Fitting a nanobody to ribosomal protein uS17

A surface that mixes greasy and charged side chains poses an awkward problem: a binder has to cover the hydrocarbon without stranding the charges away from water. This site on the bacterial small ribosomal subunit protein uS17 is such a surface, made mostly of strands on which valines, leucines and isoleucines lie among glutamates and lysines.

The target sequence: MGKKELVGVVVSTYMKTAVVKVERITHHPLYLKQMKTFTKYYAHDENNQAKVGDVVKIRQTRPLSKLKRWRIVEILGGGE

The starting nanobody: EVQLVESGGGLVQPGGSLTLSCAASGNGVRTYPMAWYRQAPGKKRELVAGINPLGSAEYMDSVKGRFTISRDNAKNSVYLQMNSLRAEDTAVYYCAARRIGADEYPYWGQGTLVTVSS

Folding the sequences together gives this model.
Amino acid sequence: MGKKELVGVVVSTYMKTAVVKVERITHHPLYLKQMKTFTKYYAHDENNQAKVGDVVKIRQTRPLSKLKRWRIVEILGGGE
Amino acid sequence: EVQLVESGGGLVQPGGSLTLSCAASGNGVRTYPMAWYRQAPGKKRELVAGINPLGSAEYMDSVKGRFTISRDNAKNSVYLQMNSLRAEDTAVYYCAARRIGADEYPYWGQGTLVTVSS
């Protein structure tokens, strides 16, 4: 695949934009534990379909703005 | 709610292989990160492998190259292929699930016993 895809949860929305929190899980070398880090991504949402709490798949795209380099390609489900 | 049922455990010789399965049920389970944990007698439960909703996997160092986690969202199932088994892999193996972003795994199966002995 040439385009990178990530999965995350929508934490806020603006006009045509969703802020998506994506977790990255790594293995702590000394404690044999799962560690989590989070990065926020700004994803284009052309039709304003995403809601806070939705789990979404986002795909890398050419820059739409300084921060907006991703698009929502699928809403996988709501939160709770 | 979410229910998890493991299967595939058993007795195997060192160097052998087993495939564990975890059947998940419940609304929205395909969006859940899932993991295999194990607990050997007298030891703390430890993370073996995890997999996100898109199939991206992480492993503890001692199982890298020997174990493979995978998922089939059409079947709501997660698998652990265990190859080149060693005596220290003997444990009860647990399937766990959580919502993305959650700090802890609230959903667990009952466990399936894997015994590696000659």
């Amino acid at each position: 695949m040439g385009k990178k895809e990530l999965v995350g949860v929508v934490v806020s929305t603006y006009m045509k934009t969703a802020v998506v929190k994506v977790e990255r899980i790594t293995h702590h070398p000394l404690y044999l534990k799962q560690m989590k880090t989070f990065t926020k991504y700004y994803a284009h949402d052309e039709n304003n379909q995403a809601k806070v709490g939705d789990v979404v798949k986002i795909r890398q795209t050419r820059p739409l703005s300084k921060l907006k380099r991703w698009r929502i390609v699928e809403i996988l489900g709501g939160g709770e | 709610e979410v229910q998890l049922v493991e299967s595939g455990g058993g007795l195997v010789q060192p160097g052998g292989s087993l495939t564990l399965s975890c059947a998940a049920s419940g609304n929205g389970v395909r969006t859940y990160p899932m993991a295999w944990y194990r607990q050997a007698p007298g030891k703390k439960r430890e993370l073996v492998a995890g997999i996100n909703p898109l199939g991206s996997a992480e492993y503890m160092d001692s199982v890298k190259g020997r174990f493979t986690i995978s998922r089939d969202n059409a079947k709501n199932s997660v698998y652990l292929q265990m190859n080149s088994l060693r005596a220290e892999d003997t444990a009860v193996y647990y399937c766990a699930a959580r919502r993305i972003g959650a700090d802890e795994y609230p959903y667990w199966g009952q466990g399936t016993l894997v015994t590696v002995s000659s």

All structures and effects on binding described here came from computation, not from measurement. Residues are numbered sequentially along each chain, not by an antibody scheme. Each variant was made from, and compared with, the best design up to that point, called the working design.

The first variant carried Arg30Phe in the nanobody's CDR1 loop, where the arginine formed a salt bridge with target Glu74. It underperformed the starting design in silico and was dropped. No reliable bound structure emerged, so the reason is a guess, but a phenyl ring offers neither charge nor hydrogen bonds and may have suited this polar spot poorly.

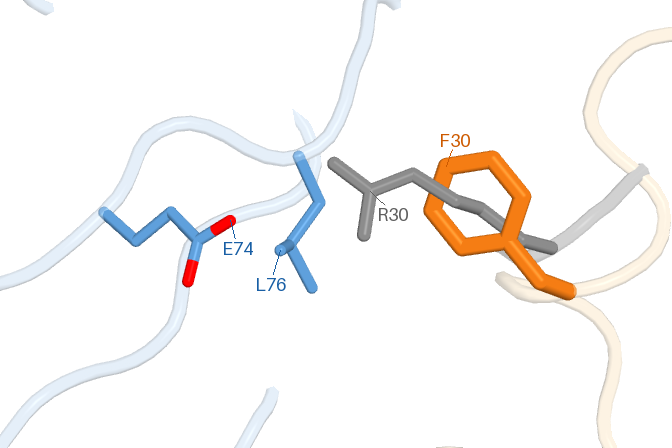
Arg30Phe beside target Glu74 and Leu76, with the old side chain in gray, the new one in orange and target residues in blue. In every panel, a dashed line is a polar contact in that particular model; the text goes by what most predictions agree on, which may be fewer bonds.

Next door, Thr31Leu replaced a small side chain that rested against target Val55 and Leu76. This variant also underperformed in silico, and threonine stayed. Its placement on the target was uncertain. Although both neighbours are hydrophobic, there may have been too little room for the longer leucine.

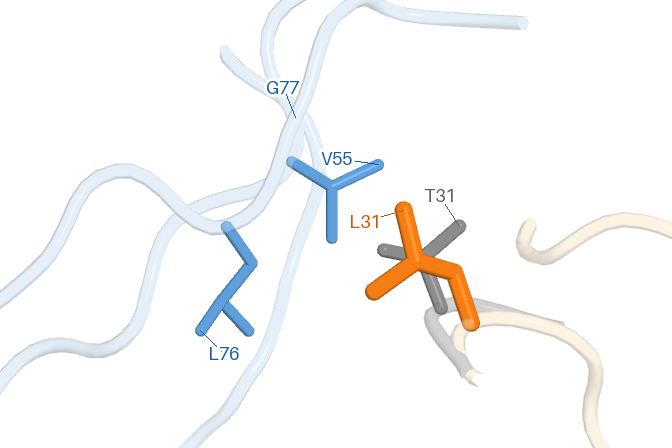
Thr31Leu with target Val55, Leu76 and Gly77.

In CDR3, Ile100Val trimmed a carbon from a residue that touched target Val7, Glu23 and Val55. The starting design outperformed it in silico and was retained. The modelling did not settle on a binding arrangement, though one plausible reading is that valine was too short to cover this hydrophobic patch.

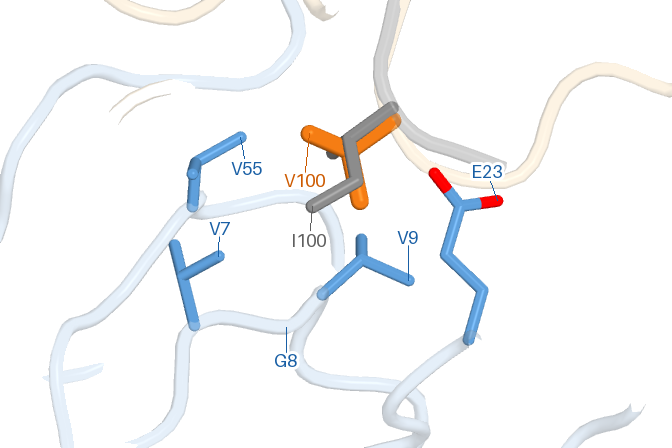
Ile100Val with target Val7, Gly8, Val9, Glu23 and Val55.

Gly101Leu added a side chain to a CDR3 position whose contact had been a backbone hydrogen bond to target Glu23. The variant outperformed the starting design in silico and became the working design. Leu101 kept that bond and also lay against target Val9, Lys21 and Phe38. It probably helped by burying nonpolar surface that glycine could not reach, which may include the hydrocarbon stem of the lysine.

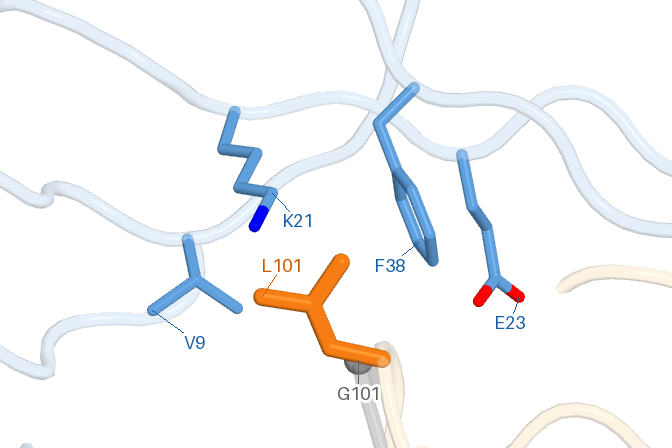
Gly101Leu among target Val9, Lys21, Glu23 and Phe38.

On that background, Ile100Leu changed the neighbouring isoleucine, which now touched target Val7, Val9 and Glu23. In silico it outperformed the working design, and the mutation was carried forward. Leu100 held those contacts and added target Gly8. Elsewhere, binder Glu58 gained contact with target Ile25, while binder Arg30 lost its salt bridge. Moving the branch one carbon away from the backbone may have let the side chain fit the strand more closely.

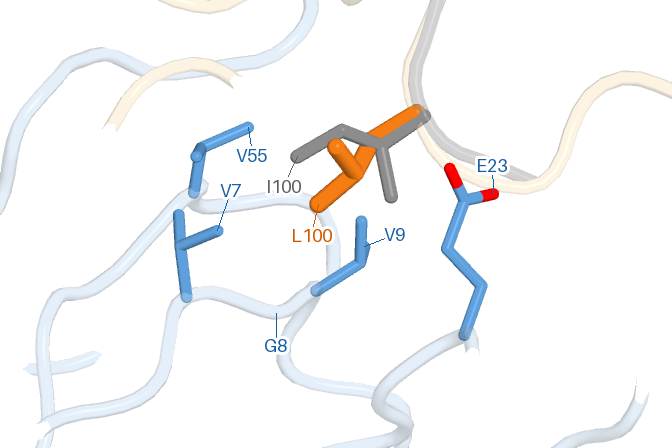
Ile100Leu alongside target Val7, Gly8, Val9, Glu23 and Val55.

Tyr59Leu altered a CDR2 residue that only grazed target His27. The computed result was about level with the working design, so tyrosine remained. Leu59 made no lasting contact with the target, binder Arg30 regained its salt bridge, and binder Glu58 lost touch with target Ile25. The side chain seemed too peripheral to matter much.

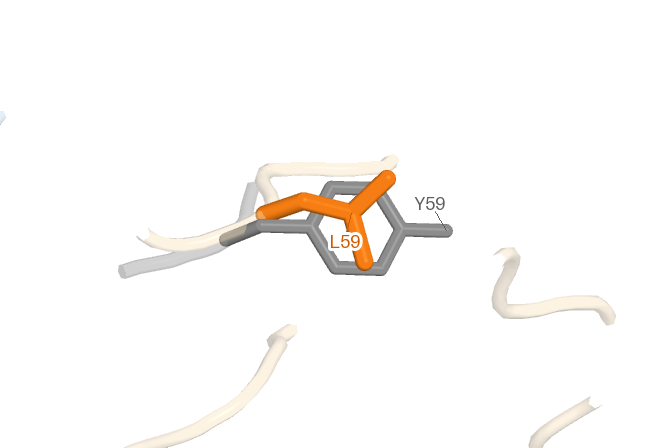
Tyr59Leu, with no target residue near enough to be drawn.

Also in CDR2, Pro53Trp put a large aromatic group in place of a proline that sat against target Val7. It underperformed by a wide margin in silico and was discarded. Trp53 touched both Val7 and Leu76 of the target, and binder Leu47, in the framework, reached target His27. However, binder Leu54 lost its contacts with target Glu5 and Lys57. The extra bulk, or the loss of proline's backbone constraint, may have shifted the loop at its neighbour's expense.

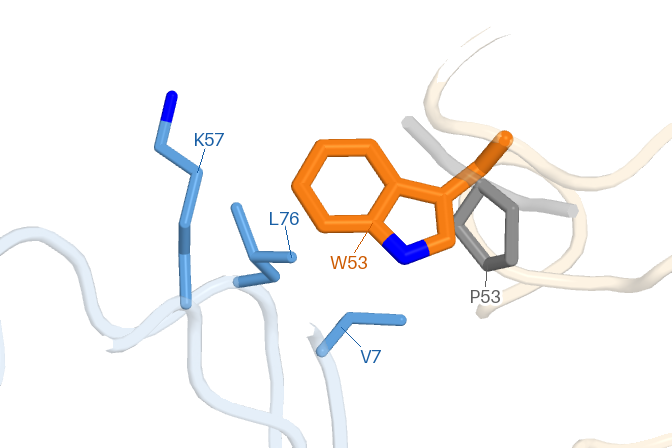
Pro53Trp with target Val7, Lys57 and Leu76.

Arg98Ile removed a CDR3 charge that paired with target Glu23 but also lay near the like charge of target Lys36. The variant underperformed badly in silico, and arginine was kept. No dependable model of the complex was obtained. The salt bridge was presumably worth more than any relief from repulsion.

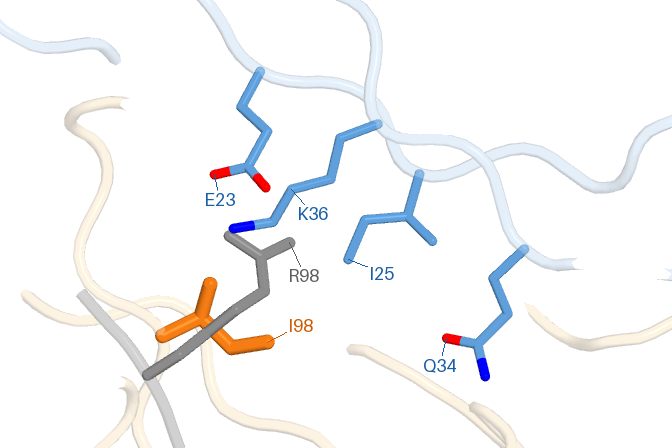
Arg98Ile with target Glu23, Ile25, Gln34 and Lys36.

Arg98Lys exchanged the same arginine, the partner of target Glu23, for another positive residue. This too fell far short of the working design in silico and was set aside. Lys98 stayed close to target Lys36 but made no bridge to Glu23. Binder Leu47 and Glu58 also lost contacts, although binder Arg30 and Asp103 gained salt bridges. Together, the two substitutions suggested that the position depended on arginine's reach and its broad, hydrogen-bonding guanidinium group, beyond charge alone.

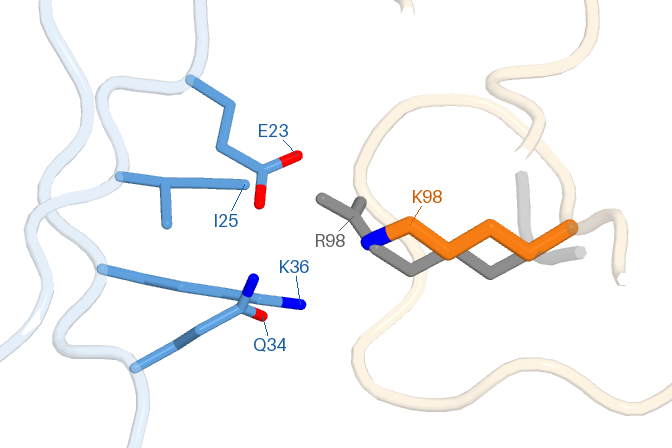
Arg98Lys near target Glu23, Ile25, Gln34 and Lys36.

One step along CDR3, Arg99Ser shortened a residue that had no stable contact with the target in the working design. In silico, the variant underperformed heavily and was not kept. Ser99 had no stable contact either, while binder Leu47 parted from target Gln34 and binder Glu58 from target Ile25. The local contacts did not explain so large a drop; an effect on loop shape or overall charge was possible.

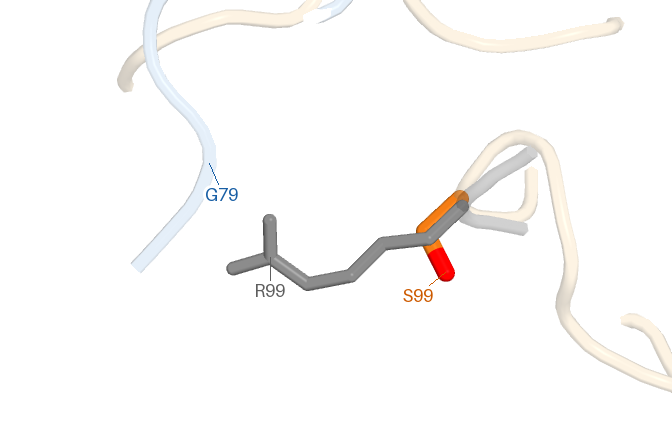
Arg99Ser with target Gly79.

Back in CDR1, Pro33Tyr replaced a proline that just brushed target Glu23. This variant outperformed the working design in silico and took its place. Tyr33 lay against target Ile25 and Gln34 and hydrogen-bonded to the latter. Binder Arg98 also gained a hydrogen bond to Gln34, binder Arg30 recovered its salt bridge, and binder Arg99 met target Glu80. In exchange, binder Leu100 lost contact with target Glu23, and binder Asp103 lost a backbone hydrogen bond to target Lys36. Tyrosine, with its flat ring and polar tip, likely suited a spot where a hydrophobic side chain adjoins an amide.

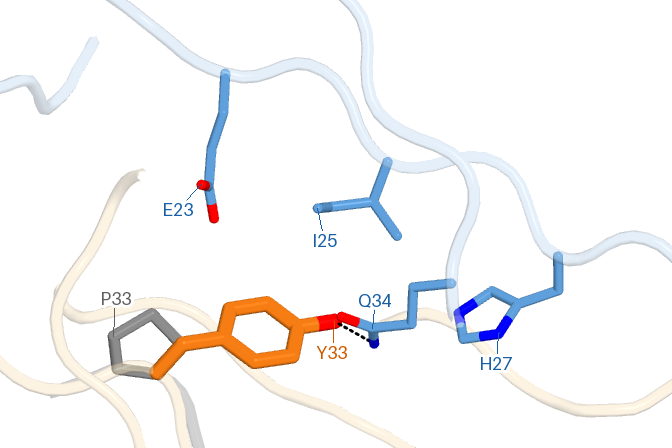
Pro33Tyr among target Glu23, Ile25, His27 and Gln34.

Glu58Asp shortened an acidic CDR2 residue that leaned on target Ile25. It neither outperformed nor underperformed in silico to any real degree, and glutamate stayed. Asp58 still touched Ile25 and added packing and a hydrogen bond with target His27. That bond may have done little more than replace one to water.

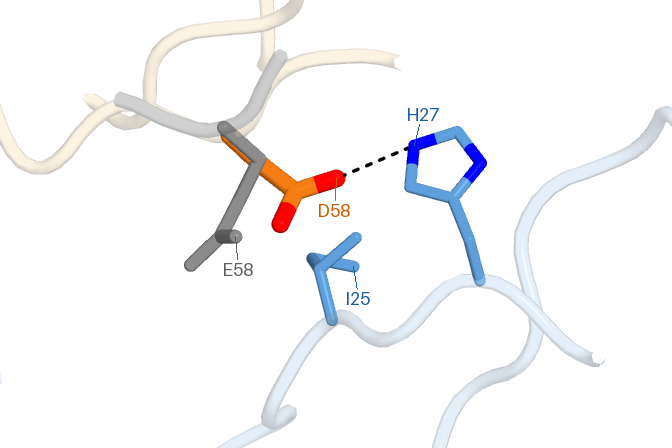
Glu58Asp with target Ile25 and His27.

Tyr59Leu was then tried with Tyr33 present, the tyrosine at position 59 still making only glancing contact with target His27. Again the variant roughly matched the working design in silico and was not adopted. Leu59 skimmed His27 in the same way, and binder Arg99 lost contact with target Glu80. Both tests were consistent with a tolerant position at the rim.

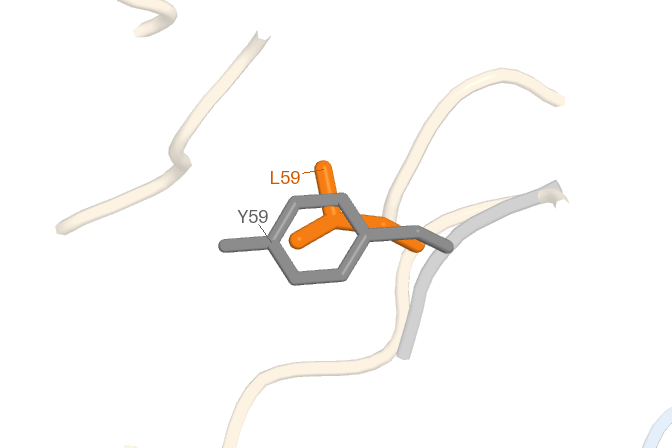
Tyr59Leu, with no target residue within drawing range.

Ala102Gln lengthened a CDR3 residue whose backbone hydrogen-bonded to target Lys36. Predicted binding was essentially unchanged, so alanine was retained. Gln102 made the same bond and nothing more, which suggested that the main chain did the work here.

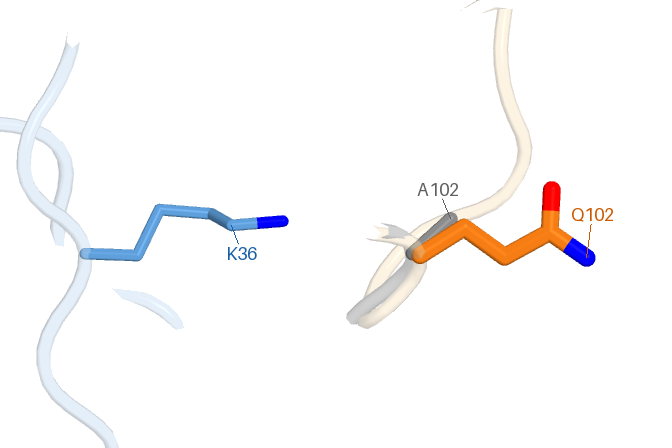
Ala102Gln beside target Lys36.

Pro53Asp introduced a small acid where the CDR2 proline met target Val7. The working design far outperformed this variant in silico and stayed as it was. Asp53 lost Val7 and scarcely reached target Leu76. Binder Arg30 also lost its salt bridge to target Glu74, along with its packing and hydrogen bond at Leu76. A carboxylate is a poor partner for valine, and since tryptophan had also fared badly, proline's compact, rigid ring was probably important in itself.

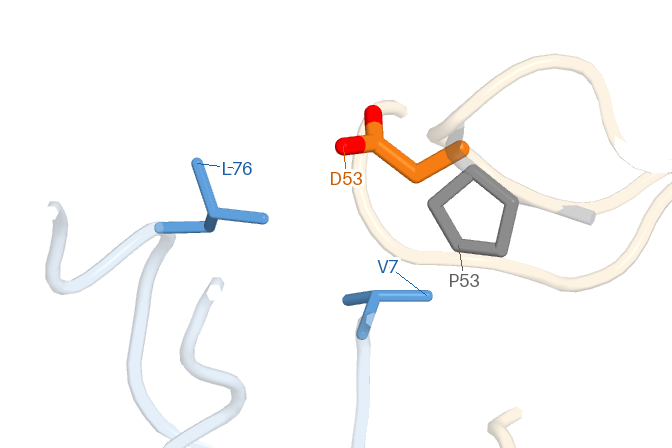
Pro53Asp with target Val7 and Leu76.

Arg30His changed the CDR1 arginine, which by now bridged to target Glu74, rested on target Leu76 and hydrogen-bonded to that leucine's backbone. The two designs performed about equally in silico, and arginine remained. His30 preserved only the bond to the Leu76 backbone, and binder Asp103 lost its salt bridge with target Lys36. Set beside the phenylalanine result, this hinted that hydrogen bonding mattered more here than a full charge, although the two mutations were made on different backgrounds.

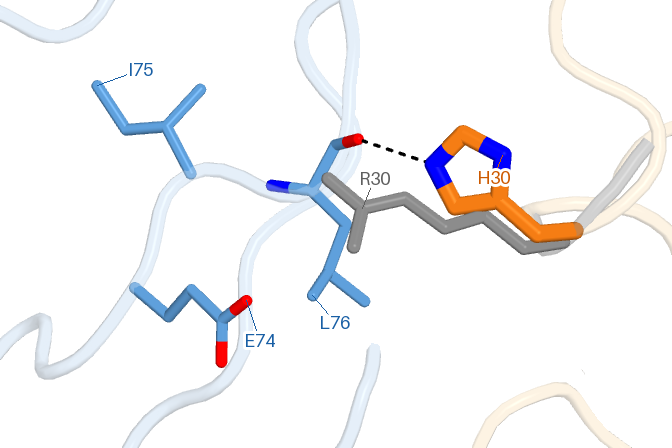
Arg30His with target Glu74, Ile75 and Leu76.

The best design overall combined Pro33Tyr, Ile100Leu and Gly101Leu. It far outperformed the starting nanobody in silico, and its interface was predicted with confidence.

Its sequence: EVQLVESGGGLVQPGGSLTLSCAASGNGVRTYYMAWYRQAPGKKRELVAGINPLGSAEYMDSVKGRFTISRDNAKNSVYLQMNSLRAEDTAVYYCAARRLLADEYPYWGQGTLVTVSS

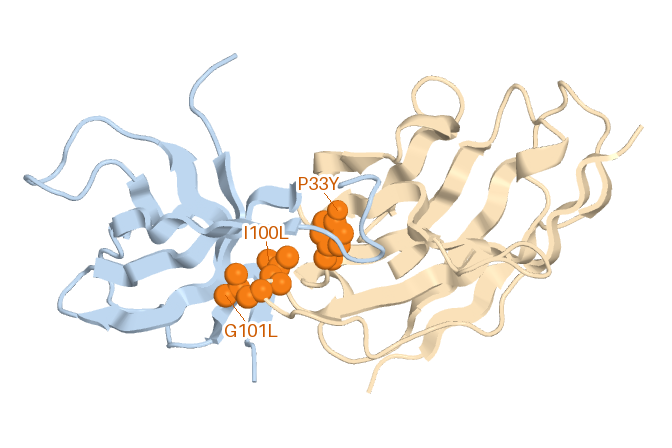
The whole final complex, with the target in pale blue, the nanobody in pale orange and the side chains changed by Pro33Tyr, Ile100Leu and Gly101Leu as orange spheres.

For this target, the predictions favored well-fitted hydrophobic side chains over the exposed strands. Leucines at binder positions 100 and 101 covered target Val7, Val9 and Phe38, while binder Pro53 and Leu54 also closed in on Val7. Among the polar contacts, the models favored arginine specifically at binder position 98, paired with target Glu23, and a tyrosine at 33 that could both pack and hydrogen-bond around target Ile25 and Gln34. Binder position 30 appeared to want a hydrogen-bond donor near the target's Leu76 backbone, with arginine or histidine serving. Binder positions 58, 59 and 102 accepted the replacements tried without benefit.

The predictions argued against putting phenylalanine at binder position 30 or leucine at 31, shortening residue 100, or trading Pro53 for bulk or negative charge. They also disfavored replacing Arg98, even with lysine, and cutting Arg99 down to serine, however little it seemed to touch.